# Redesigning a minibinder against a YodL-like protein, one round at a time

The target is a YodL-like protein from Bacillaceae, and the binder is a minibinder of 88 residues.

Target sequence: MVRLWGKKMWMAKRVYEAVIFQTPRFGETKGYRQVCRITVTAADHREALSTLYRMFNVADLMPKNCQARFMGTGDIVLIDEGRKGQTYYRLCPDGWKPVERQRVC

Starting binder sequence: MRRRNIEEILEEVEREFEKEIRTREFRELMRRAGISREELKKILREELEEELKKHYDFIKNSEEGIRRLLFDLRMRIIFLLERIIEQQ

Backbone model:
Amino acid sequence: MVRLWGKKMWMAKRVYEAVIFQTPRFGETKGYRQVCRITVTAADHREALSTLYRMFNVADLMPKNCQARFMGTGDIVLIDEGRKGQTYYRLCPDGWKPVERQRVC
Amino acid sequence: MRRRNIEEILEEVEREFEKEIRTREFRELMRRAGISREELKKILREELEEELKKHYDFIKNSEEGIRRLLFDLRMRIIFLLERIIEQQ
């Protein structure tokens, strides 16, 4: 009964293009570089980020053609929707937080 | 600040993680994955040593560094256990 909540059962999945940014060393606050560009199928940004977080933290799921370290706090993910816009998210202990593009430099 | 050496960081992180593996949620994941407490401690030690090798300078110099390391390691272990369960 309460296991199914309306909108989630009916939302179509979409293909999102995502770009992973990491600083050269953990803990740095600038100098982000693109380490991976990848697609993910998800219903929304929240699901896309959750999928990427898991993917980049399980060794056999990690894309072999990327020079990424395991995804952790401080890392940034761009969800690139082309003409619909670009949204940057930073991983924090209390979740993914939207950030401005200029913070990626 | 520069008072923490590698052994002190290892000990502190392992102590905090012992609290995590005693929680009901964590024990249930371990049970479902078929992973013993000893096996998990070995995995944690290996992951922690790799993180310190790569990121020691940031971690040794701040409480934030240790807190973030603890969070990141916790999530990685959870994802690992979930992956093991999925593959059964």

Every structure and every outcome here is computed, not measured, so any of these predicted effects on binding could be wrong.

## 1. F58N

We began with a single change in the binder's helix 3, F58N, which put a small polar side chain where an aromatic ring had been. The new design was a better predicted binder than the starting one, and it became the baseline.

In the starting design, F58 lay against F26 and G27 in a loop of the target. N58 instead rested on the target's R25 and formed a hydrogen bond to the backbone of F26. Nearby, the binder's I59 and L69 both gained contact with F26, while R68 lost its own. A likely reason for the gain is that asparagine can hydrogen-bond to an exposed loop backbone, which a phenylalanine side chain cannot do.

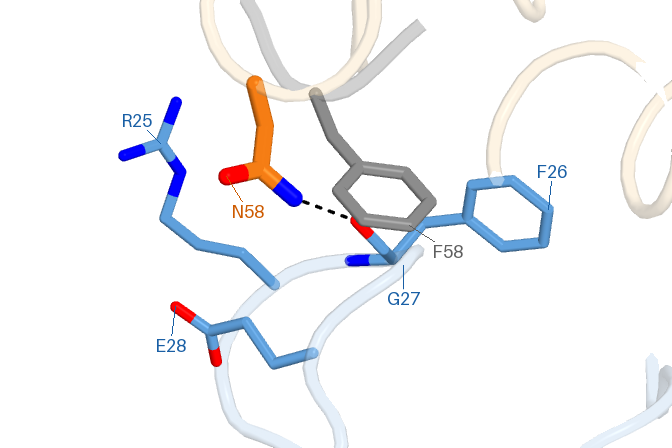
Close-up of F58N, with the old binder laid onto the new pose: the old side chain is gray, the new one orange, and the target's R25, F26, G27 and E28 blue. These views use one predicted model apiece and draw its polar contacts as dashes; the discussion ignores those that don't recur across predictions.

## 2. L69H/F71Y/F79A

Next came three changes along the binder's helix 4: L69H, F71Y and F79A. This design scored far below the baseline in the predictions, so N58 stayed and none of the three was kept.

In the baseline, L69 sat against the target's F26, F71 against T73 and P93, and F79 against Y53, R54 and N57. The modelled complex for the variant was too uncertain for its new contacts to be read. One plausible cause is the loss of greasy surface, since alanine offers far less of it than the phenylalanine at 79. The three changes arrived together, though, so the blame can't be assigned.

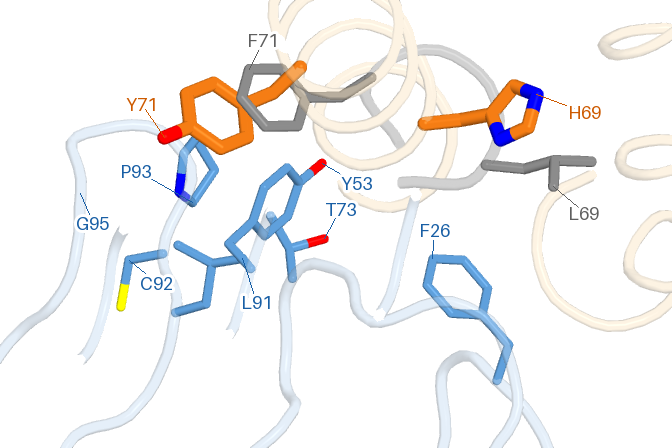
Close-up of F71Y and L69H, with the target's F26, Y53, T73, L91, C92, P93 and G95 drawn.

## 3. R22K/N58F/G65S/D72H

This design combined R22K in helix 1, N58F in helix 3, and G65S and D72H in helix 4. It was a poorer predicted binder than the baseline, which was left unchanged.

N58F brought back the ring, which now touched the target's R25, F26, G27 and E28 but gave up the hydrogen bond to the F26 backbone. H72 still hydrogen-bonded to T73, as D72 had, and added a hydrogen bond to Y53. Meanwhile the binder's R68 lost its hydrogen bonds to T73, and I59 came away from F26. K22 had no steady contact with the target, and S65 made only a glancing one. The lost hydrogen bonds may have outweighed the added contact, but no single change can be held responsible.

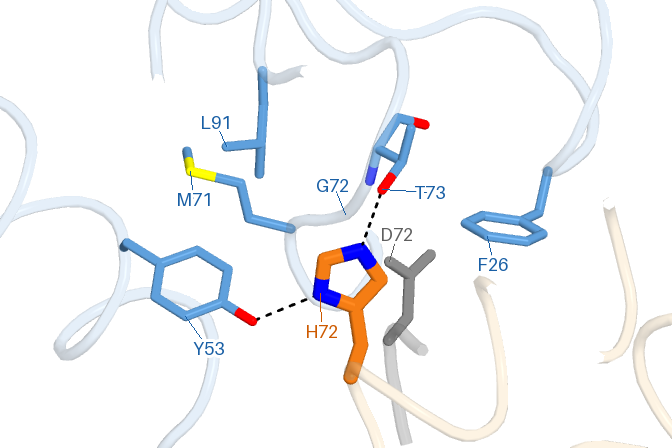
Close-up of D72H, with the target's F26, Y53, M71, G72, T73 and L91 drawn.

## 4. R68H/D72L/R76L/F79S

Here four helix 4 positions changed at once: R68H, D72L, R76L and F79S. The result was a far poorer predicted binder, and the baseline stood.

Before the changes, R68 and D72 both hydrogen-bonded to the target's T73, R76 lay along F70, and F79 covered Y53, R54 and N57. No reliable arrangement emerged for the variant, so we can't say what replaced those contacts. Leucine at 72 cannot hydrogen-bond through its side chain, which may be part of the problem, but all four changes are suspects.

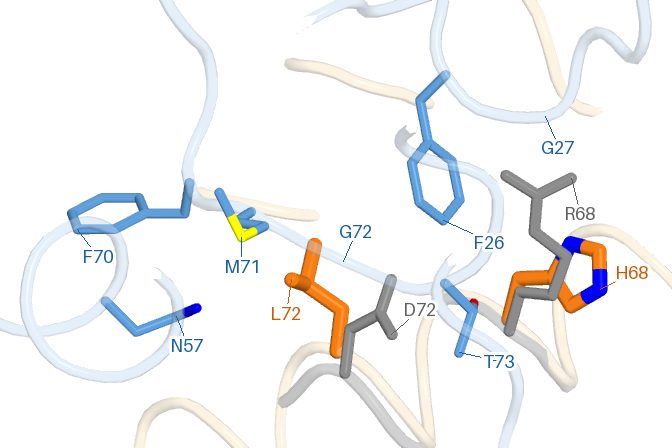
Close-up of R68H and D72L, with the variant laid onto the earlier design's pose and the target's F26, G27, N57, F70, M71, G72 and T73 drawn.

## 5. E51A/N58F/G65L/R83Y

The next set was E51A and N58F in helix 3, with G65L and R83Y in helix 4. This design scored level with the baseline, near enough that nothing was carried forward.

F58 again lost the hydrogen bond to the target's F26 backbone, resting on G27 and E28 instead. L65 gained packing on F26 and G27. At 83, the arginine had formed a salt bridge with the target's D60 while sitting close to R54, which carries the same charge. Y83 kept contact with V58, D60 and L61 and hydrogen-bonded to D60. Gains and losses may have cancelled here, though the contacts alone can't prove it.

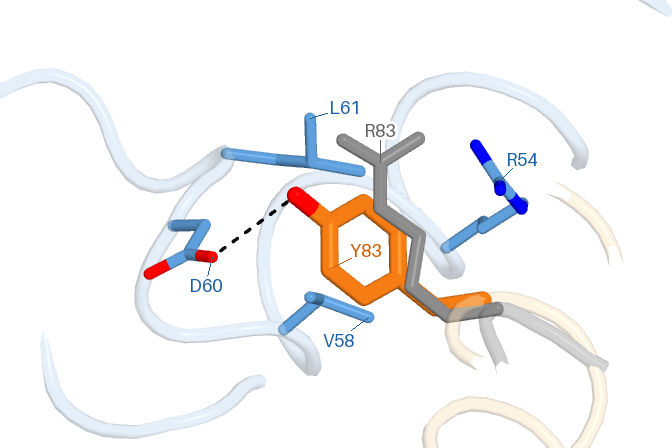
Close-up of R83Y, with the target's R54, V58, D60 and L61 drawn.

## 6. H55N/R68D/I77M/R83Y

R83Y appeared again, this time with H55N in helix 3 and R68D and I77M in helix 4. This design was a better predicted binder than the baseline, and all four changes were carried forward alongside N58.

N55 kept the contact with the target's F26 that H55 had made. D68 still touched T73 but lost the arginine's hydrogen bonds to it, and residue 77 had no steady contact before or after. Y83 once more packed on V58, D60 and L61 and hydrogen-bonded to D60. Taking a positive charge away from the target's R54 may have helped, but the four changes were never separated.

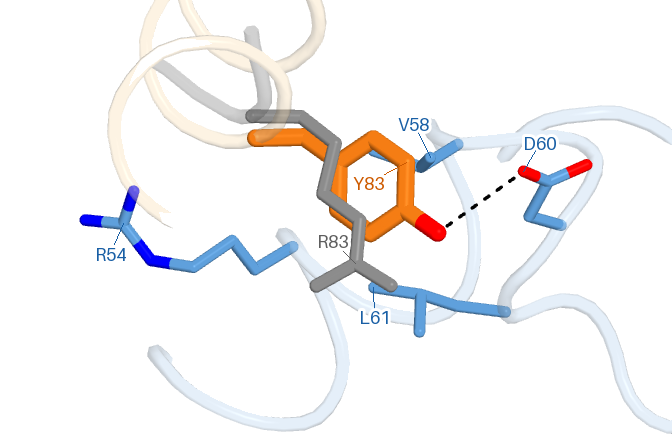
Close-up of R83Y, with the target's R54, V58, D60 and L61 drawn.

## 7. F71Q/D72A/R76Y/Y83E

Four helix 4 positions changed next: F71Q, D72A, R76Y and Y83E. The design fell far below the baseline in predicted binding, and all four were dropped.

In the baseline, F71 packed on the target's T73 and P93, D72 hydrogen-bonded to T73, R76 lay on F70, and Y83 hydrogen-bonded to D60. The variant's own placement was too unsure to interpret. A glutamate at 83 would bring negative charge toward the negative D60, a plausible source of repulsion, but it was only one change of four.

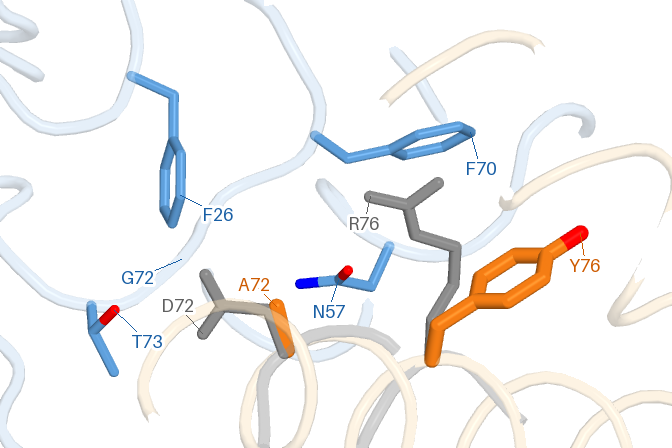
Close-up of R76Y and D72A, with the variant laid onto the earlier design's pose and the target's F26, N57, F70, G72 and T73 drawn.

## 8. E14M/G65K/F71H

This design carried E14M in helix 1, with G65K and F71H in helix 4. It scored above the baseline as a predicted binder, so all three changes joined the earlier ones in a new baseline.

G65 had only grazed the target's F26. K65 packed on G27 and hydrogen-bonded to its backbone. H71 kept the contact with P93 but let go of T73, and position 14 had no steady contact either way. The new hydrogen bond from K65 is the clearest gain in the model, though its share of the improvement is unproven.

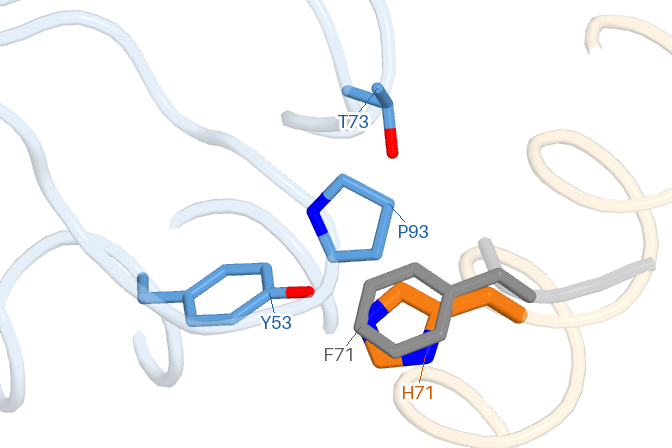
Close-up of F71H, with the target's Y53, T73 and P93 drawn.

## 9. N55E/D68P/F79L/L80R

The changes were N55E in helix 3 and D68P, F79L and L80R in helix 4. This one was a far poorer predicted binder, and the baseline held.

Strikingly, many contacts survived. E55 touched the target's R25 and F26 and hydrogen-bonded to the F26 backbone, P68 still met T73, and L79 still reached Y53, R54 and N57. Losses included K65's hydrogen bond to G27 and I59's contact with F26, while the salt bridge to R54 passed from E82 to E86. The contact list doesn't account for so large a drop. Proline fits poorly inside a helix, so D68P is a reasonable suspect, but not a proven one.

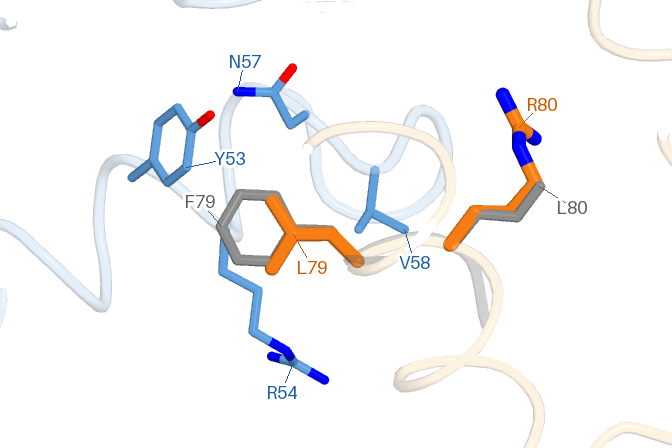
Close-up of F79L and L80R, with the target's Y53, R54, N57 and V58 drawn.

## 10. N58M/R76E/E82D

N58M in helix 3 was joined by R76E and E82D in helix 4. The predictions put this design far below the baseline, which did not change.

Three baseline interactions were at stake: N58's hydrogen bond to the target's F26 backbone, R76's packing on N57 and F70, and E82's salt bridge with R54. The model did not settle on a pose, so their fate is unknown. Methionine's side chain can't replace asparagine's hydrogen bond, which may have contributed.

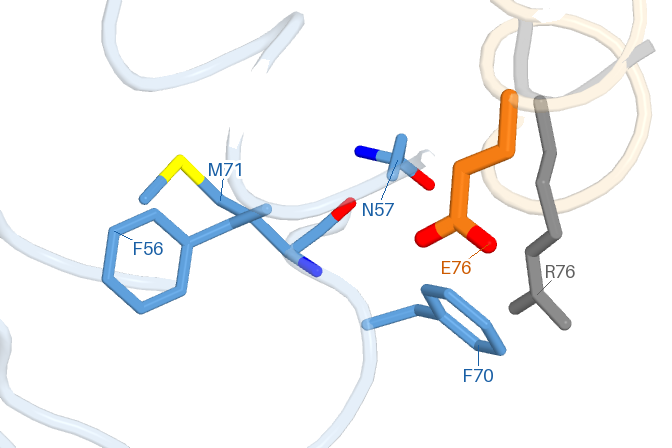
Close-up of R76E, with the variant laid onto the earlier design's pose and the target's F56, N57, F70 and M71 drawn.

## 11. K65T/D72Y/R76N

All three changes were in helix 4: K65T, D72Y and R76N. Again the design was a far poorer predicted binder than the baseline, and none was kept.

K65 had been hydrogen-bonded to the target's G27 backbone, D72 to T73, and R76 had packed on N57 and F70. What the new side chains did is unclear, because the predicted complex was not dependable. Asparagine is much shorter than arginine, so N76 may simply have reached less of the target, but the other two changes could matter as much.

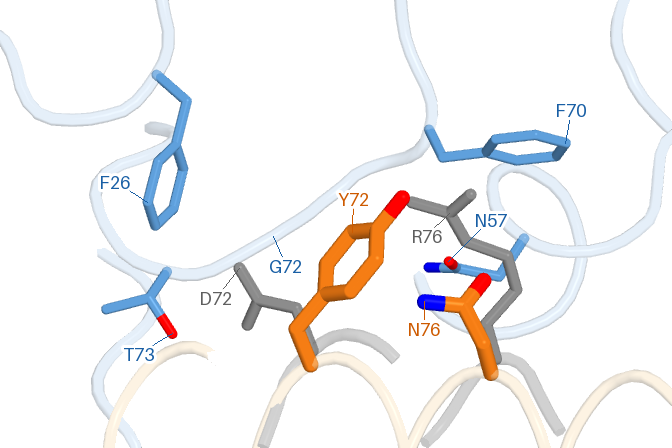
Close-up of D72Y and R76N, with the variant laid onto the earlier design's pose and the target's F26, N57, F70, G72 and T73 drawn.

## 12. K65E/D68Y/E82D

Helix 4 changed at three places: K65E, D68Y and E82D. The design scored below the baseline, a plain drop rather than a collapse, and the baseline stayed.

E65 lost K65's hydrogen bond to the target's G27 and only brushed F26 and G27. Y68 kept T73 and added contact with P93. D82, one carbon shorter than glutamate, hardly reached R54, although the binder's E86 picked up a salt bridge there. N55 also gained a hydrogen bond to the F26 backbone. The weakened contacts at 65 and 82 may explain the drop, but their shares can't be divided.

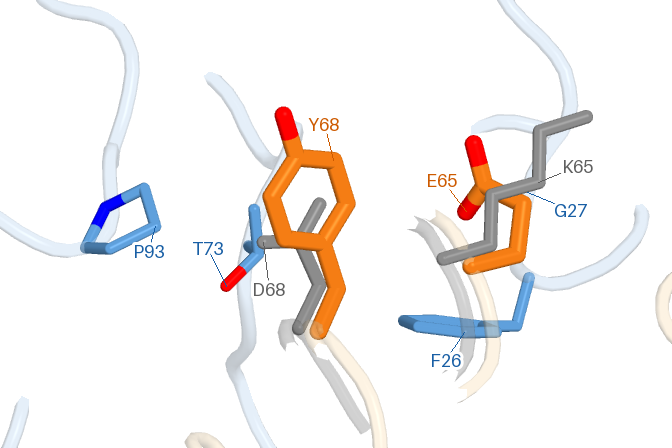
Close-up of D68Y and K65E, with the target's F26, G27, T73 and P93 drawn.

## 13. L69F/D72L/Y83L

Three more helix 4 changes came together: L69F, D72L and Y83L. This was a far poorer predicted binder, so the baseline carried on.

L69 had packed on the target's F26, while D72 and Y83 had hydrogen-bonded to T73 and D60. The variant had no trustworthy pose to compare. Leucine's side chain can't form hydrogen bonds, so both of those were probably lost, with the effect of F69 left open.

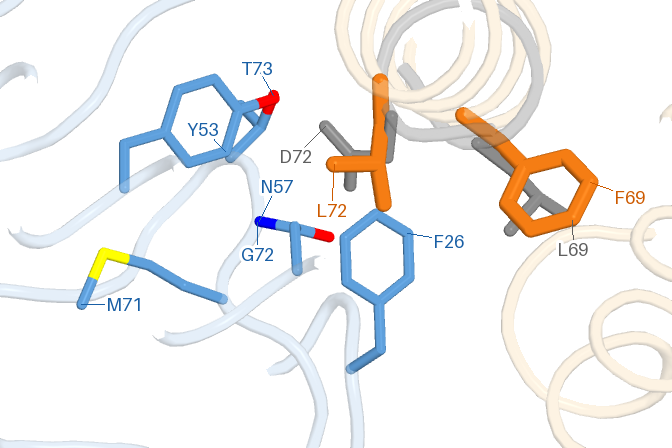
Close-up of D72L and L69F, with the target's F26, Y53, N57, M71, G72 and T73 drawn.

## 14. R76Y

Here is a change on its own: R76Y, in the middle of helix 4. It scored far below the baseline, and because nothing else changed, the predicted loss belongs to this substitution.

R76 had packed on the target's N57 and F70. With tyrosine, the model no longer placed the binder confidently. Tyrosine is bulky, rigid and uncharged, where arginine is long and flexible, so it may not fit the same space. The contacts don't tell us which of those differences matters.

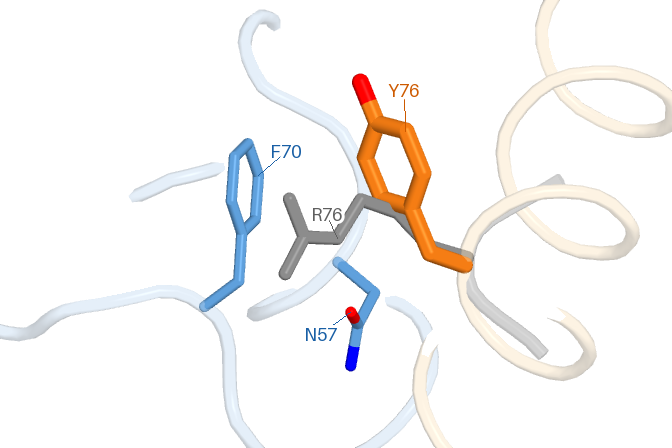
Close-up of R76Y, with the variant laid onto the earlier design's pose and the target's N57 and F70 drawn.

## 15. N58L/D72P/M75R/L80K

This design paired N58L in helix 3 with D72P, M75R and L80K in helix 4. It was a far poorer predicted binder, and the baseline remained.

The binder shifted on the target. L58 and P72 made no steady contact, so the hydrogen bonds to the F26 backbone and T73 were gone, and K65 lost G27 as well. There were gains: K80 formed a salt bridge with the target's D60, and R75 still packed on Y53. They evidently didn't compensate. The lost hydrogen bonds are a likely part of the cause, though the changes can't be separated.

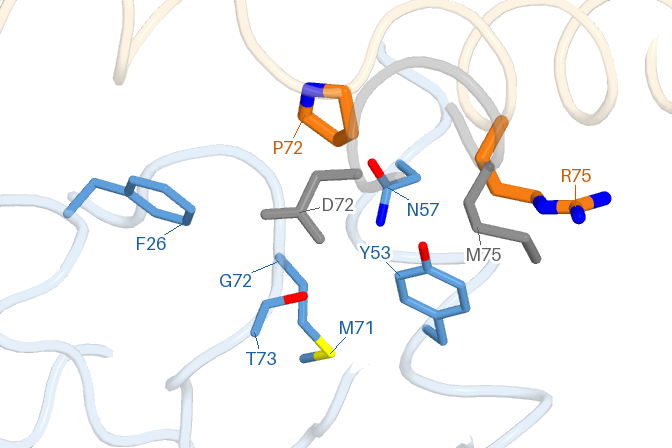
Close-up of D72P and M75R, with the target's F26, Y53, N57, M71, G72 and T73 drawn.

## 16. I59S/R76I/Y83L

I59S in helix 3 came with R76I and Y83L in helix 4. Predicted binding was far below the baseline, and the changes were discarded.

I59 had packed on the target's F26, R76 on N57 and F70, and Y83 had hydrogen-bonded to D60. The variant's pose was too uncertain to show what became of them. Serine is smaller and more polar than isoleucine, so it probably covers F26 less well, but that is one possibility among three.

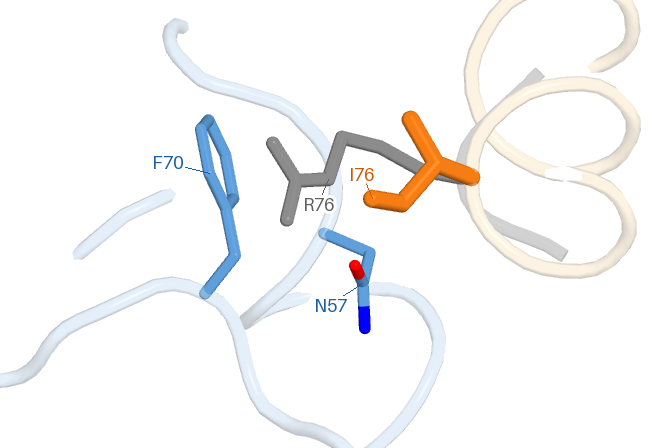
Close-up of R76I, with the variant laid onto the earlier design's pose and the target's N57 and F70 drawn.

## 17. I59M/D68G/F79M

The changes were I59M in helix 3, with D68G and F79M in helix 4. This design too was a far poorer predicted binder, and the baseline was retained.

M59 still packed on the target's F26, and M79 still touched Y53, R54 and N57. G68 barely met T73, and the salt bridge to R54 moved from E82 to E86, while R76 gained a hydrogen bond to N57. These modest shifts don't explain the size of the drop. Methionine lacks phenylalanine's aromatic ring, which may matter beside Y53, but the grouping leaves that unsettled.

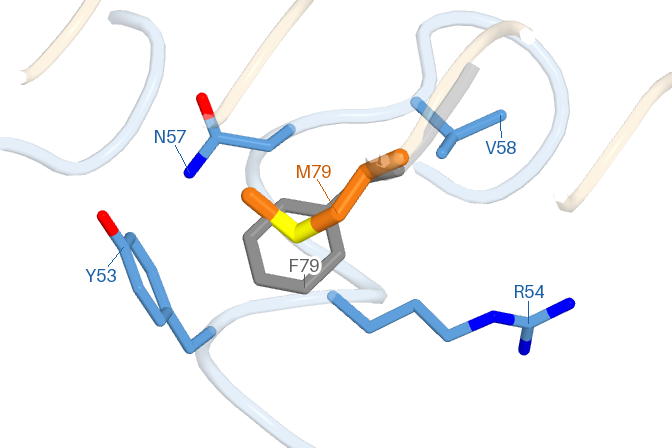
Close-up of F79M, with the target's Y53, R54, N57 and V58 drawn.

## What this target wants from a binder

The best design overall was the one from round 8, a far better predicted binder than the start. It carries E14M, H55N, F58N, G65K, R68D, F71H, I77M and R83Y.

Final binder sequence: MRRRNIEEILEEVMREFEKEIRTREFRELMRRAGISREELKKILREELEEELKKNYDNIKNSEEKIRDLLHDLRMRMIFLLEYIIEQQ

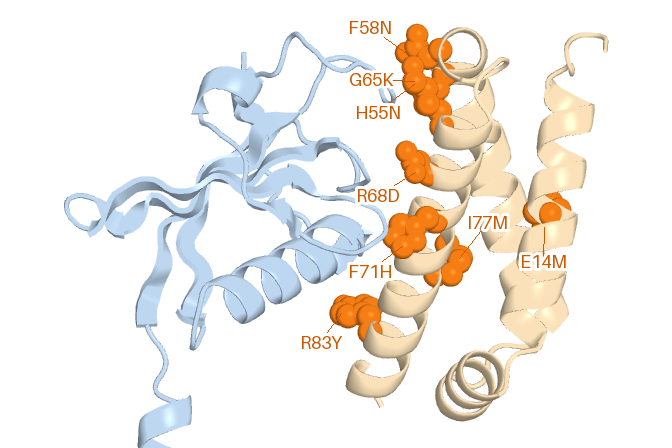
The whole final complex, with the target in pale blue, the binder in pale orange, and the side chains that differ from the start as orange spheres.

The predictions favor a binder that meets the target's F26–G27 loop with small or flexible polar side chains beside greasy ones. N58 is the best-supported choice, since F58N was tested alone; K65 also hydrogen-bonds to this loop, while I59 and L69 pack on F26. Every replacement tried at 59 or 69 sat in a losing group.

Along helix 4, the predictions favor an acid at 72 to hydrogen-bond with T73, and an aromatic ring at 79 against Y53, R54 and N57. They also favor glutamate at 82 to pair with R54, and tyrosine at 83 to reach D60 without placing positive charge near R54. No replacement at 72, 79 or 82 appeared in an improved design, but all came in groups, so these lessons are provisional.

R76 deserves the most caution. Tyrosine there was harmful in the predictions by itself, and leucine, glutamate, asparagine and isoleucine all appeared in designs that fared far worse. Keep the arginine. Be wary, too, of proline within helix 4, and of judging a design by its contact count: several variants kept most of their contacts and still scored far below the baseline.